Q: One glutamate, on a helix of a DUF3227 domain-containing protein from a Candidatus Bathyarchaeota archaeon, takes hydrogen bonds from all three CDR loops of a designed nanobody.

The target is: MGLVRMACGEDKEIIEVFRNVFRRVISSCLGGSVVEAVLFLLRERLRRDPFEVLWDDPKAFYSEMFRVFGDGAKVLVSVLVVGINNKYGLREDPSRLLEVMRSGQGSPDYVRSFMRRVAEVAGGE

The starting binder is: QVQLQESGGGLVQAGGSLRLSCAGSGRLSSFYNVAWFRQAPGKEREFVSSITMSDGSTVYRDSVKGRFTIARDNAANAVYLQMNSLKPEDTAVYYCAARKSLRSPYYWGQGTQVTVSS

Predicted starting complex, target first:
Amino acid sequence: MGLVRMACGEDKEIIEVFRNVFRRVISSCLGGSVVEAVLFLLRERLRRDPFEVLWDDPKAFYSEMFRVFGDGAKVLVSVLVVGINNKYGLREDPSRLLEVMRSGQGSPDYVRSFMRRVAEVAGGE
Amino acid sequence: QVQLQESGGGLVQAGGSLRLSCAGSGRLSSFYNVAWFRQAPGKEREFVSSITMSDGSTVYRDSVKGRFTIARDNAANAVYLQMNSLKPEDTAVYYCAARKSLRSPYYWGQGTQVTVSS
Repeated sequence: MGLVRMACGEDKEIIEVFRNVFRRVISSCLGGSVVEAVLFLLRERLRRDPFEVLWDDPKAFYSEMFRVFGDGAKVLVSVLVVGINNKYGLREDPSRLLEVMRSGQGSPDYVRSFMRRVAEVAGGE
Repeated sequence: QVQLQESGGGLVQAGGSLRLSCAGSGRLSSFYNVAWFRQAPGKEREFVSSITMSDGSTVYRDSVKGRFTIARDNAANAVYLQMNSLKPEDTAVYYCAARKSLRSPYYWGQGTQVTVSS
């Protein structure tokens, strides 16, 4: 059992806000049908909320994205990060995020910090 | 209901510095985060910086990173924005904002004008 496996209220709020950002940014960039299809397929494959998996185990999240979308997984992550940067005036590094998710090195801490930064900026709308 | 009041705005030449202060009618340390936003004429309000009150972690808009510093002083019940190396594009009304959680709306201050002349 992990010592923080049961998410605290803050973790759940970060996840919820990040999910909404994901929907907004991907919908804006690629269309509403695309975002709903992506979320449906990920939920089916992971058997959990995809963003809880992203929080707990980013490598597992990315592996399922890759199985579903192939090289499109890389594109989707890059579109998300660039879209977040443009919308909120941030300069997050898509290549670094991808490397952490693929390798598992430095995750989940790096990915959680990224999700928190996004949630903090986006919640001011 | 919490009331927020900004101070420290004014006119400054490019390259200069200003320190904005945010004071609250209630304890700022009880909020999830305190943030600064700004709005220039004819533009949408934009995020500048935030500080998480539980652990002091910060986020900055890229265009201000390295020039602006957000800090808290819980004893003084205040949050500050130190603005160095100011540019004309930093000209805006600056708003302090605080919220109880990531899902809660912000409480907003009235704003303080910052004008950076070239």

How do they meet?

A: That glutamate is target E120, reached by binder Y32, S50, T52 and R99, numbering sequentially rather than by an antibody scheme. CDR3 also covers target E13, I14 and E16, while the framework meets the target's G89–R91 loop. All structures and shifts in binding here are computed, with no measurement to confirm them.

Q: True or false: Y32→P with D55→Y weakens binding.

A: True, predicted binding is far weaker. Binder Y32 in CDR1 hydrogen-bonds to target E10, R116 and E120, while D55 in CDR2 has no steady partner. The candidate cannot be placed reliably, but proline lacks the hydroxyl and ring that suit this polar patch.

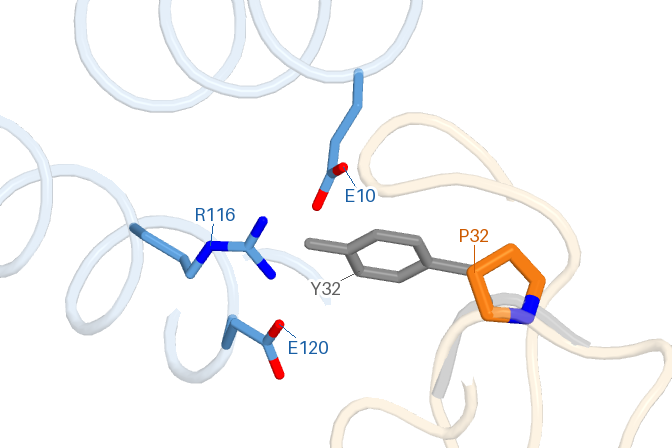
Y32→P laid onto the earlier pose, with the old side chain gray, the new one orange, and target E10, R116 and E120 blue. Each close-up shows one of several predicted models, with close polar atoms joined by dashes; only those that persist from model to model count as bonds in the text.

Q: Would M53→R be preferred over the working design?

A: Yes, it is predicted to bind better and becomes the working design. Neither side chain at this CDR2 position touches the target steadily, so direct contacts don't explain the gain. Elsewhere, binder V59 now meets target E120, and binder R61 hydrogen-bonds to the target's Y88 backbone.

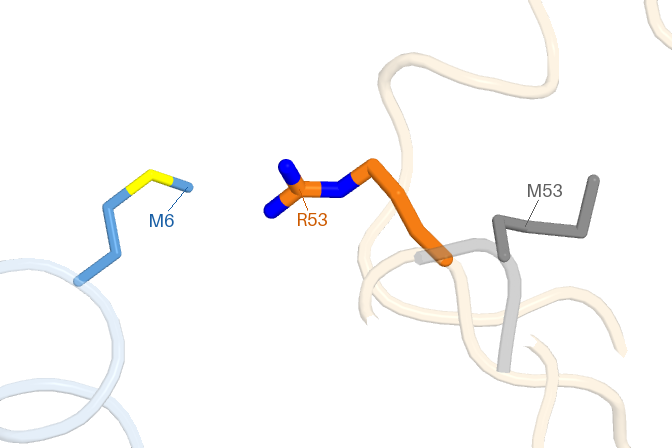
M53→R with target M6.

Q: Would S57→F with R103→L help or hurt?

A: Hurt, badly, in the prediction. Binder S57 in CDR2 only grazes target E120, while R103 in CDR3 forms salt bridges with target E13 and E16. Leucine cannot make those, but without a dependable model of this complex the cause stays open.

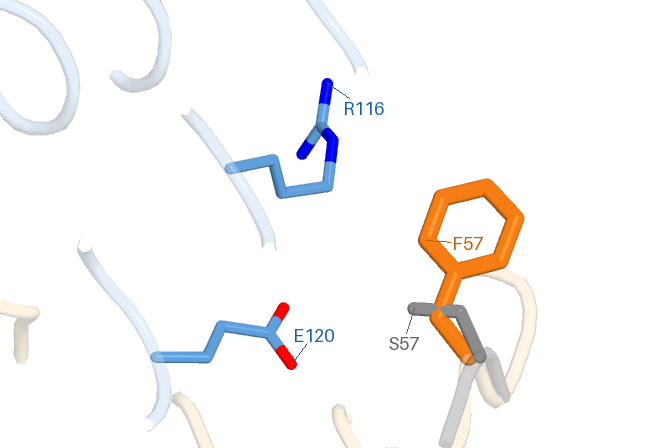
S57→F laid onto the earlier pose, with target R116 and E120.

Q: What happens with Y32→H and T52→M?

A: Predicted binding deteriorates. Histidine keeps the hydrogen bond to target E120 but only rests against E10. Methionine, in CDR2, trades threonine's hydrogen bond to E120 for simple contact. Either lost bond could matter.

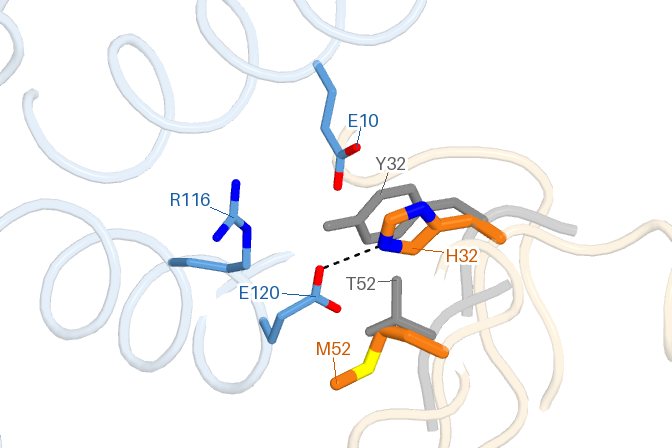
Y32→H and T52→M with target E10, R116 and E120.

Q: True or false: R99→K with L102→I makes a weaker binder.

A: True, much weaker as modelled. In CDR3, arginine hydrogen-bonds to the backbone of target A119, E120 and A122, whereas lysine bonds only to G123. Isoleucine still sits against target E13, I14 and A119, but loses leucine's E120 contact and its backbone hydrogen bond to E13. Similar chemistry apparently cannot replace the right shape.

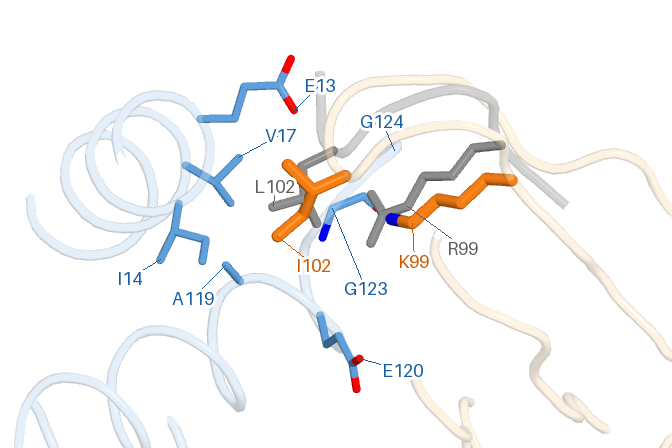
R99→K and L102→I with target E13, I14, A119, E120 and G123.

Q: Would R103→I with Y106→F be preferred?

A: No, the working design is expected to bind far better. Isoleucine touches target E13 but gives up both salt bridges. Further along CDR3, tyrosine lies against target G123 and G124, and phenylalanine keeps only G123. The two effects cannot be separated.

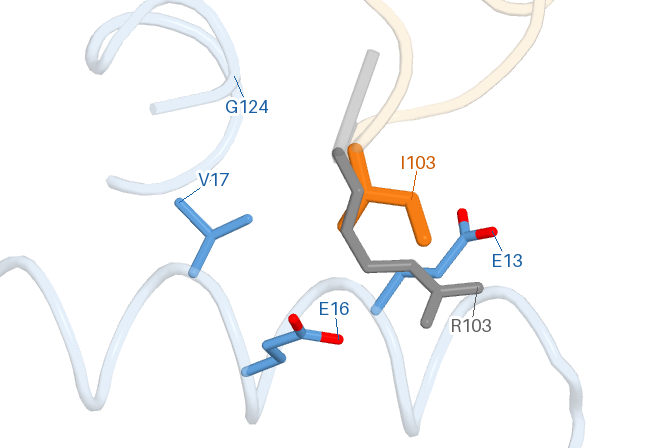
R103→I with target E13, E16 and V17.

Q: Do Y32→F and Y106→A help or hurt?

A: They hurt predicted binding. Phenylalanine keeps a ring against target E10 and E120 but has no hydroxyl to bond with them, and alanine loses the contact with target G123 and G124.

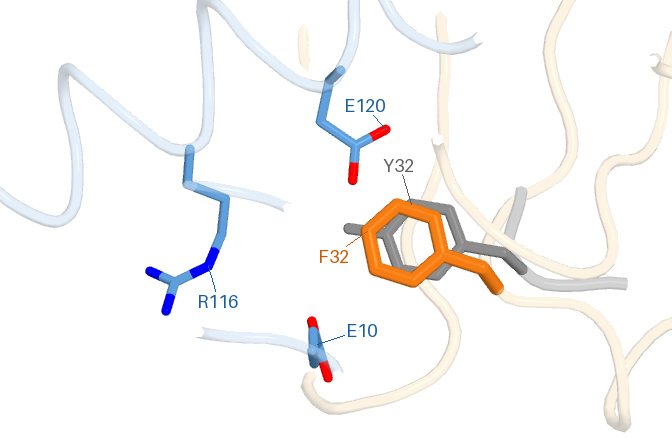
Y32→F with target E10, R116 and E120.

Q: What happens when the binder carries T52→S?

A: Binding is predicted to weaken, although serine still hydrogen-bonds to target E120. Binder Y32 loses its own bond to that glutamate, so threonine's methyl may help organize its neighbours.

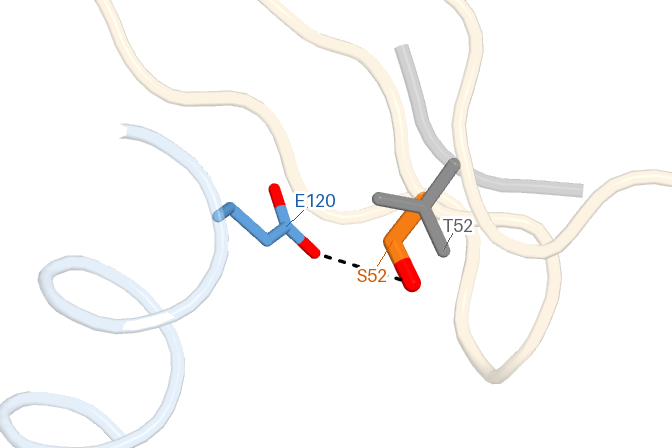
T52→S with target E120.

Q: True or false: Y32→T with S50→E weakens binding.

A: True, the computed drop is large, and no trustworthy placement emerges. Threonine is probably too short to bridge target E10 and E120 as tyrosine does. Binder S50 in CDR2 brushes E120, so a glutamate there could be repelled.

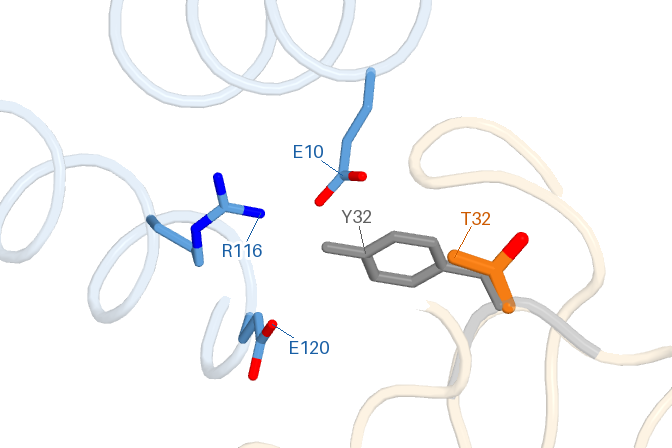
Y32→T laid onto the earlier pose, with target E10, R116 and E120.

Q: Would a candidate with R99→N and L102→F be preferred?

A: No, its predicted binding is far poorer and its position uncertain. Asparagine may fall short of the target backbone that arginine holds, and phenylalanine may crowd leucine's place against target E13, I14 and A119.

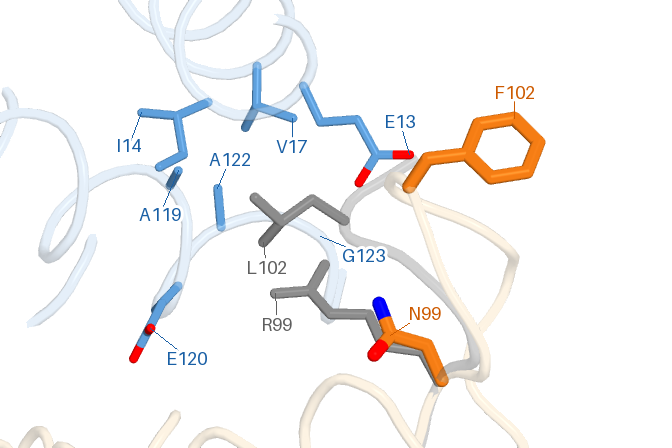
R99→N and L102→F laid onto the earlier pose, with target E13, I14, A119 and E120.

Q: Would S57→F with K100→P help or hurt?

A: Help, the prediction says, and both join the working design. Where serine only skims target E120, phenylalanine lies across R116, R117 and E120, whose long side chains offer a ring some surface. Binder position 100 in CDR3 has no steady contact before or after, though proline may stiffen the loop. Binder N33 and R99 also gain polar contacts with E120. Either change could be responsible.

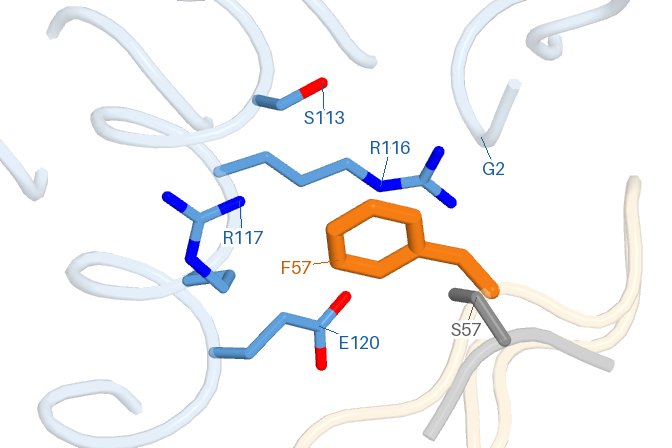
S57→F with target R116, R117 and E120.

Q: What does Y106→Q do to binding?

A: Predicted binding stays about level, so the working design stands. Tyrosine by now hardly reaches target E120 and G123, and glutamine finds no lasting partner, suggesting there is little to lose.

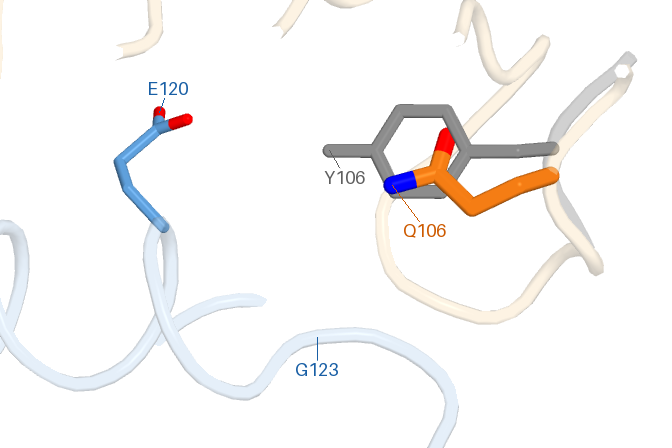
Y106→Q with target E120 and G123.

Q: True or false: R99→K with R103→W weakens binding.

A: True, by a wide computed margin. Lysine keeps a bond to the target's G123 backbone but loses arginine's hydrogen bond and salt bridge to E120. Tryptophan covers target E13, E16 and V17 in place of two salt bridges. Both candidates with K99 fare badly, though neither isolates it.

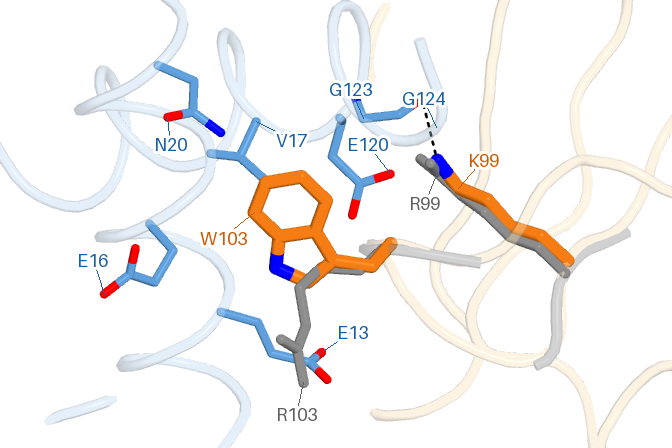
R99→K and R103→W with target E13, E16, V17, E120 and G123.

Q: Would V59→H be preferred over the working design?

A: No, it is expected to bind far worse. This CDR2 valine nestles against target R117 and E120. The larger, more polar histidine may not fit, though the candidate's pose is too uncertain to show that.

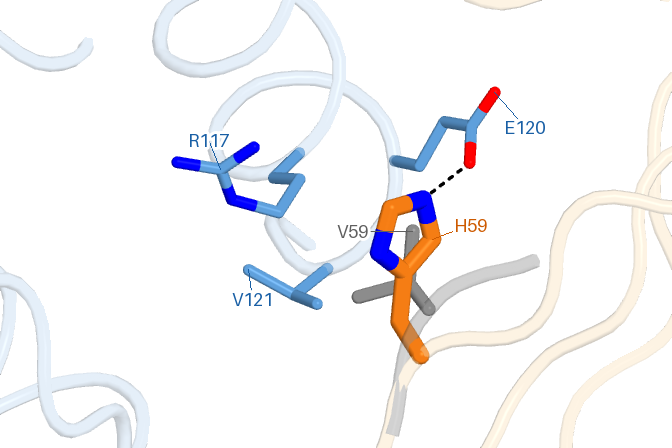
V59→H with target R117, E120 and V121.

Q: Do Y32→G and D55→N help or hurt?

A: They hurt greatly in the model, leaving no reliable complex. Glycine removes the ring lying against target E10 and E120. Binder D55 now has a salt bridge with target R116, which neutral asparagine cannot keep.

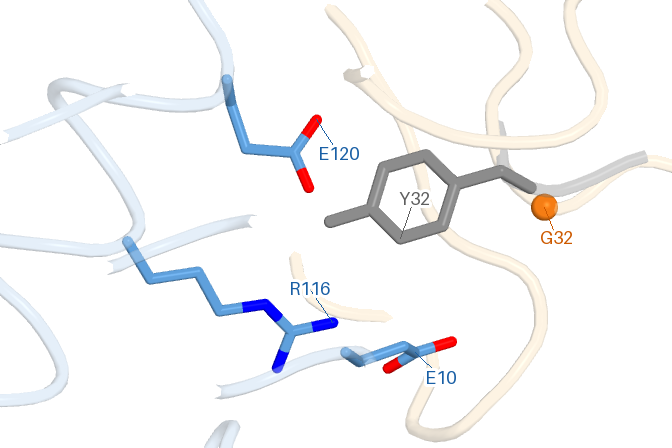
Y32→G laid onto the earlier pose, with target E10, R116 and E120.

Q: What happens with T52→D and F57→L?

A: Modelled binding declines. Aspartate gains a salt bridge with target R116, but puts a negative charge beside E120 where threonine offers a hydrogen bond. Leucine keeps target R116 and R117 but misses E120. Binder Y32 and N33 also let go of E120, which may outweigh new polar contacts elsewhere.

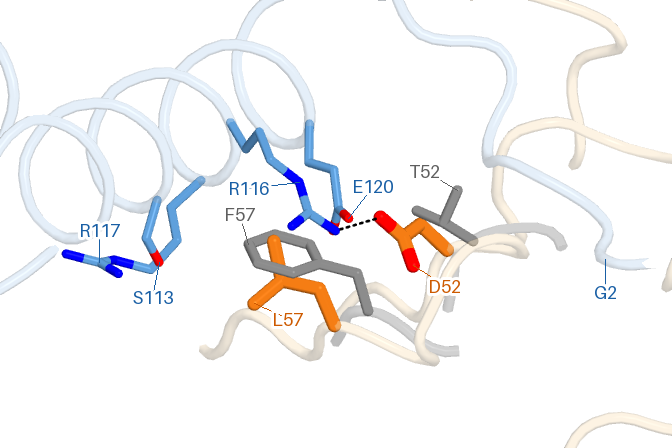
T52→D and F57→L with target R116, R117 and E120.

Q: True or false: R103→L with Y106→Q weakens binding.

A: False, predicted binding strengthens, and both changes are kept. Leucine rests against target E13 and E16 without arginine's salt bridges, and glutamine has no steady contact. Since Y106→Q alone is about neutral, leucine probably supplies the gain, perhaps by fitting the glutamates' carbon stems. Yet S57→F with R103→L fares badly without P100 and Q106, so the surrounding loop seems to matter.

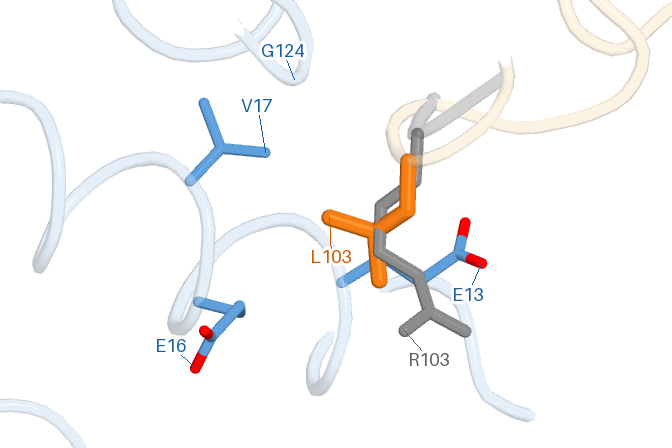
R103→L with target E13, E16 and V17.

Q: Which design comes out best?

A: The one carrying M53→R, S57→F, K100→P, R103→L and Y106→Q. It is predicted to bind far better than the start, with a confidently modelled interface.

Its sequence is: QVQLQESGGGLVQAGGSLRLSCAGSGRLSSFYNVAWFRQAPGKEREFVSSITRSDGFTVYRDSVKGRFTIARDNAANAVYLQMNSLKPEDTAVYYCAARPSLLSPQYWGQGTQVTVSS

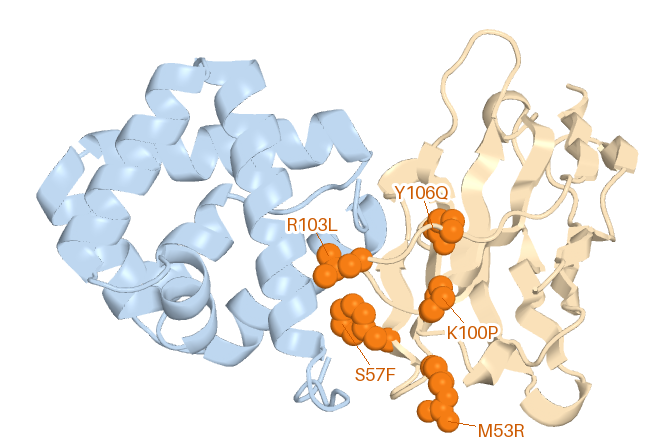
The final complex, with the target pale blue, the binder pale orange and the changed side chains as orange spheres.

Q: What does this target want from a binder?

A: The predictions favor surrounding target E120 and the nearby R116 and R117. On the binder, that means tyrosine's ring and hydroxyl at 32, threonine at 52, an aromatic ring at 57 and compact valine at 59, with D55 pairing with target R116. In CDR3 they favor arginine at 99, leucine at 102 against target E13 and I14, and leucine at 103 when accompanied by P100 and Q106. Binder R53 helps without a steady contact, and framework R61 and D62, never varied, hold the target's Y88–R91 stretch.

The clearest things to avoid are serine at binder position 52 and histidine at 59. Paired changes also argue, less directly, against replacing binder Y32, shortening R99, reshaping L102 or adding acidic side chains beside target E120.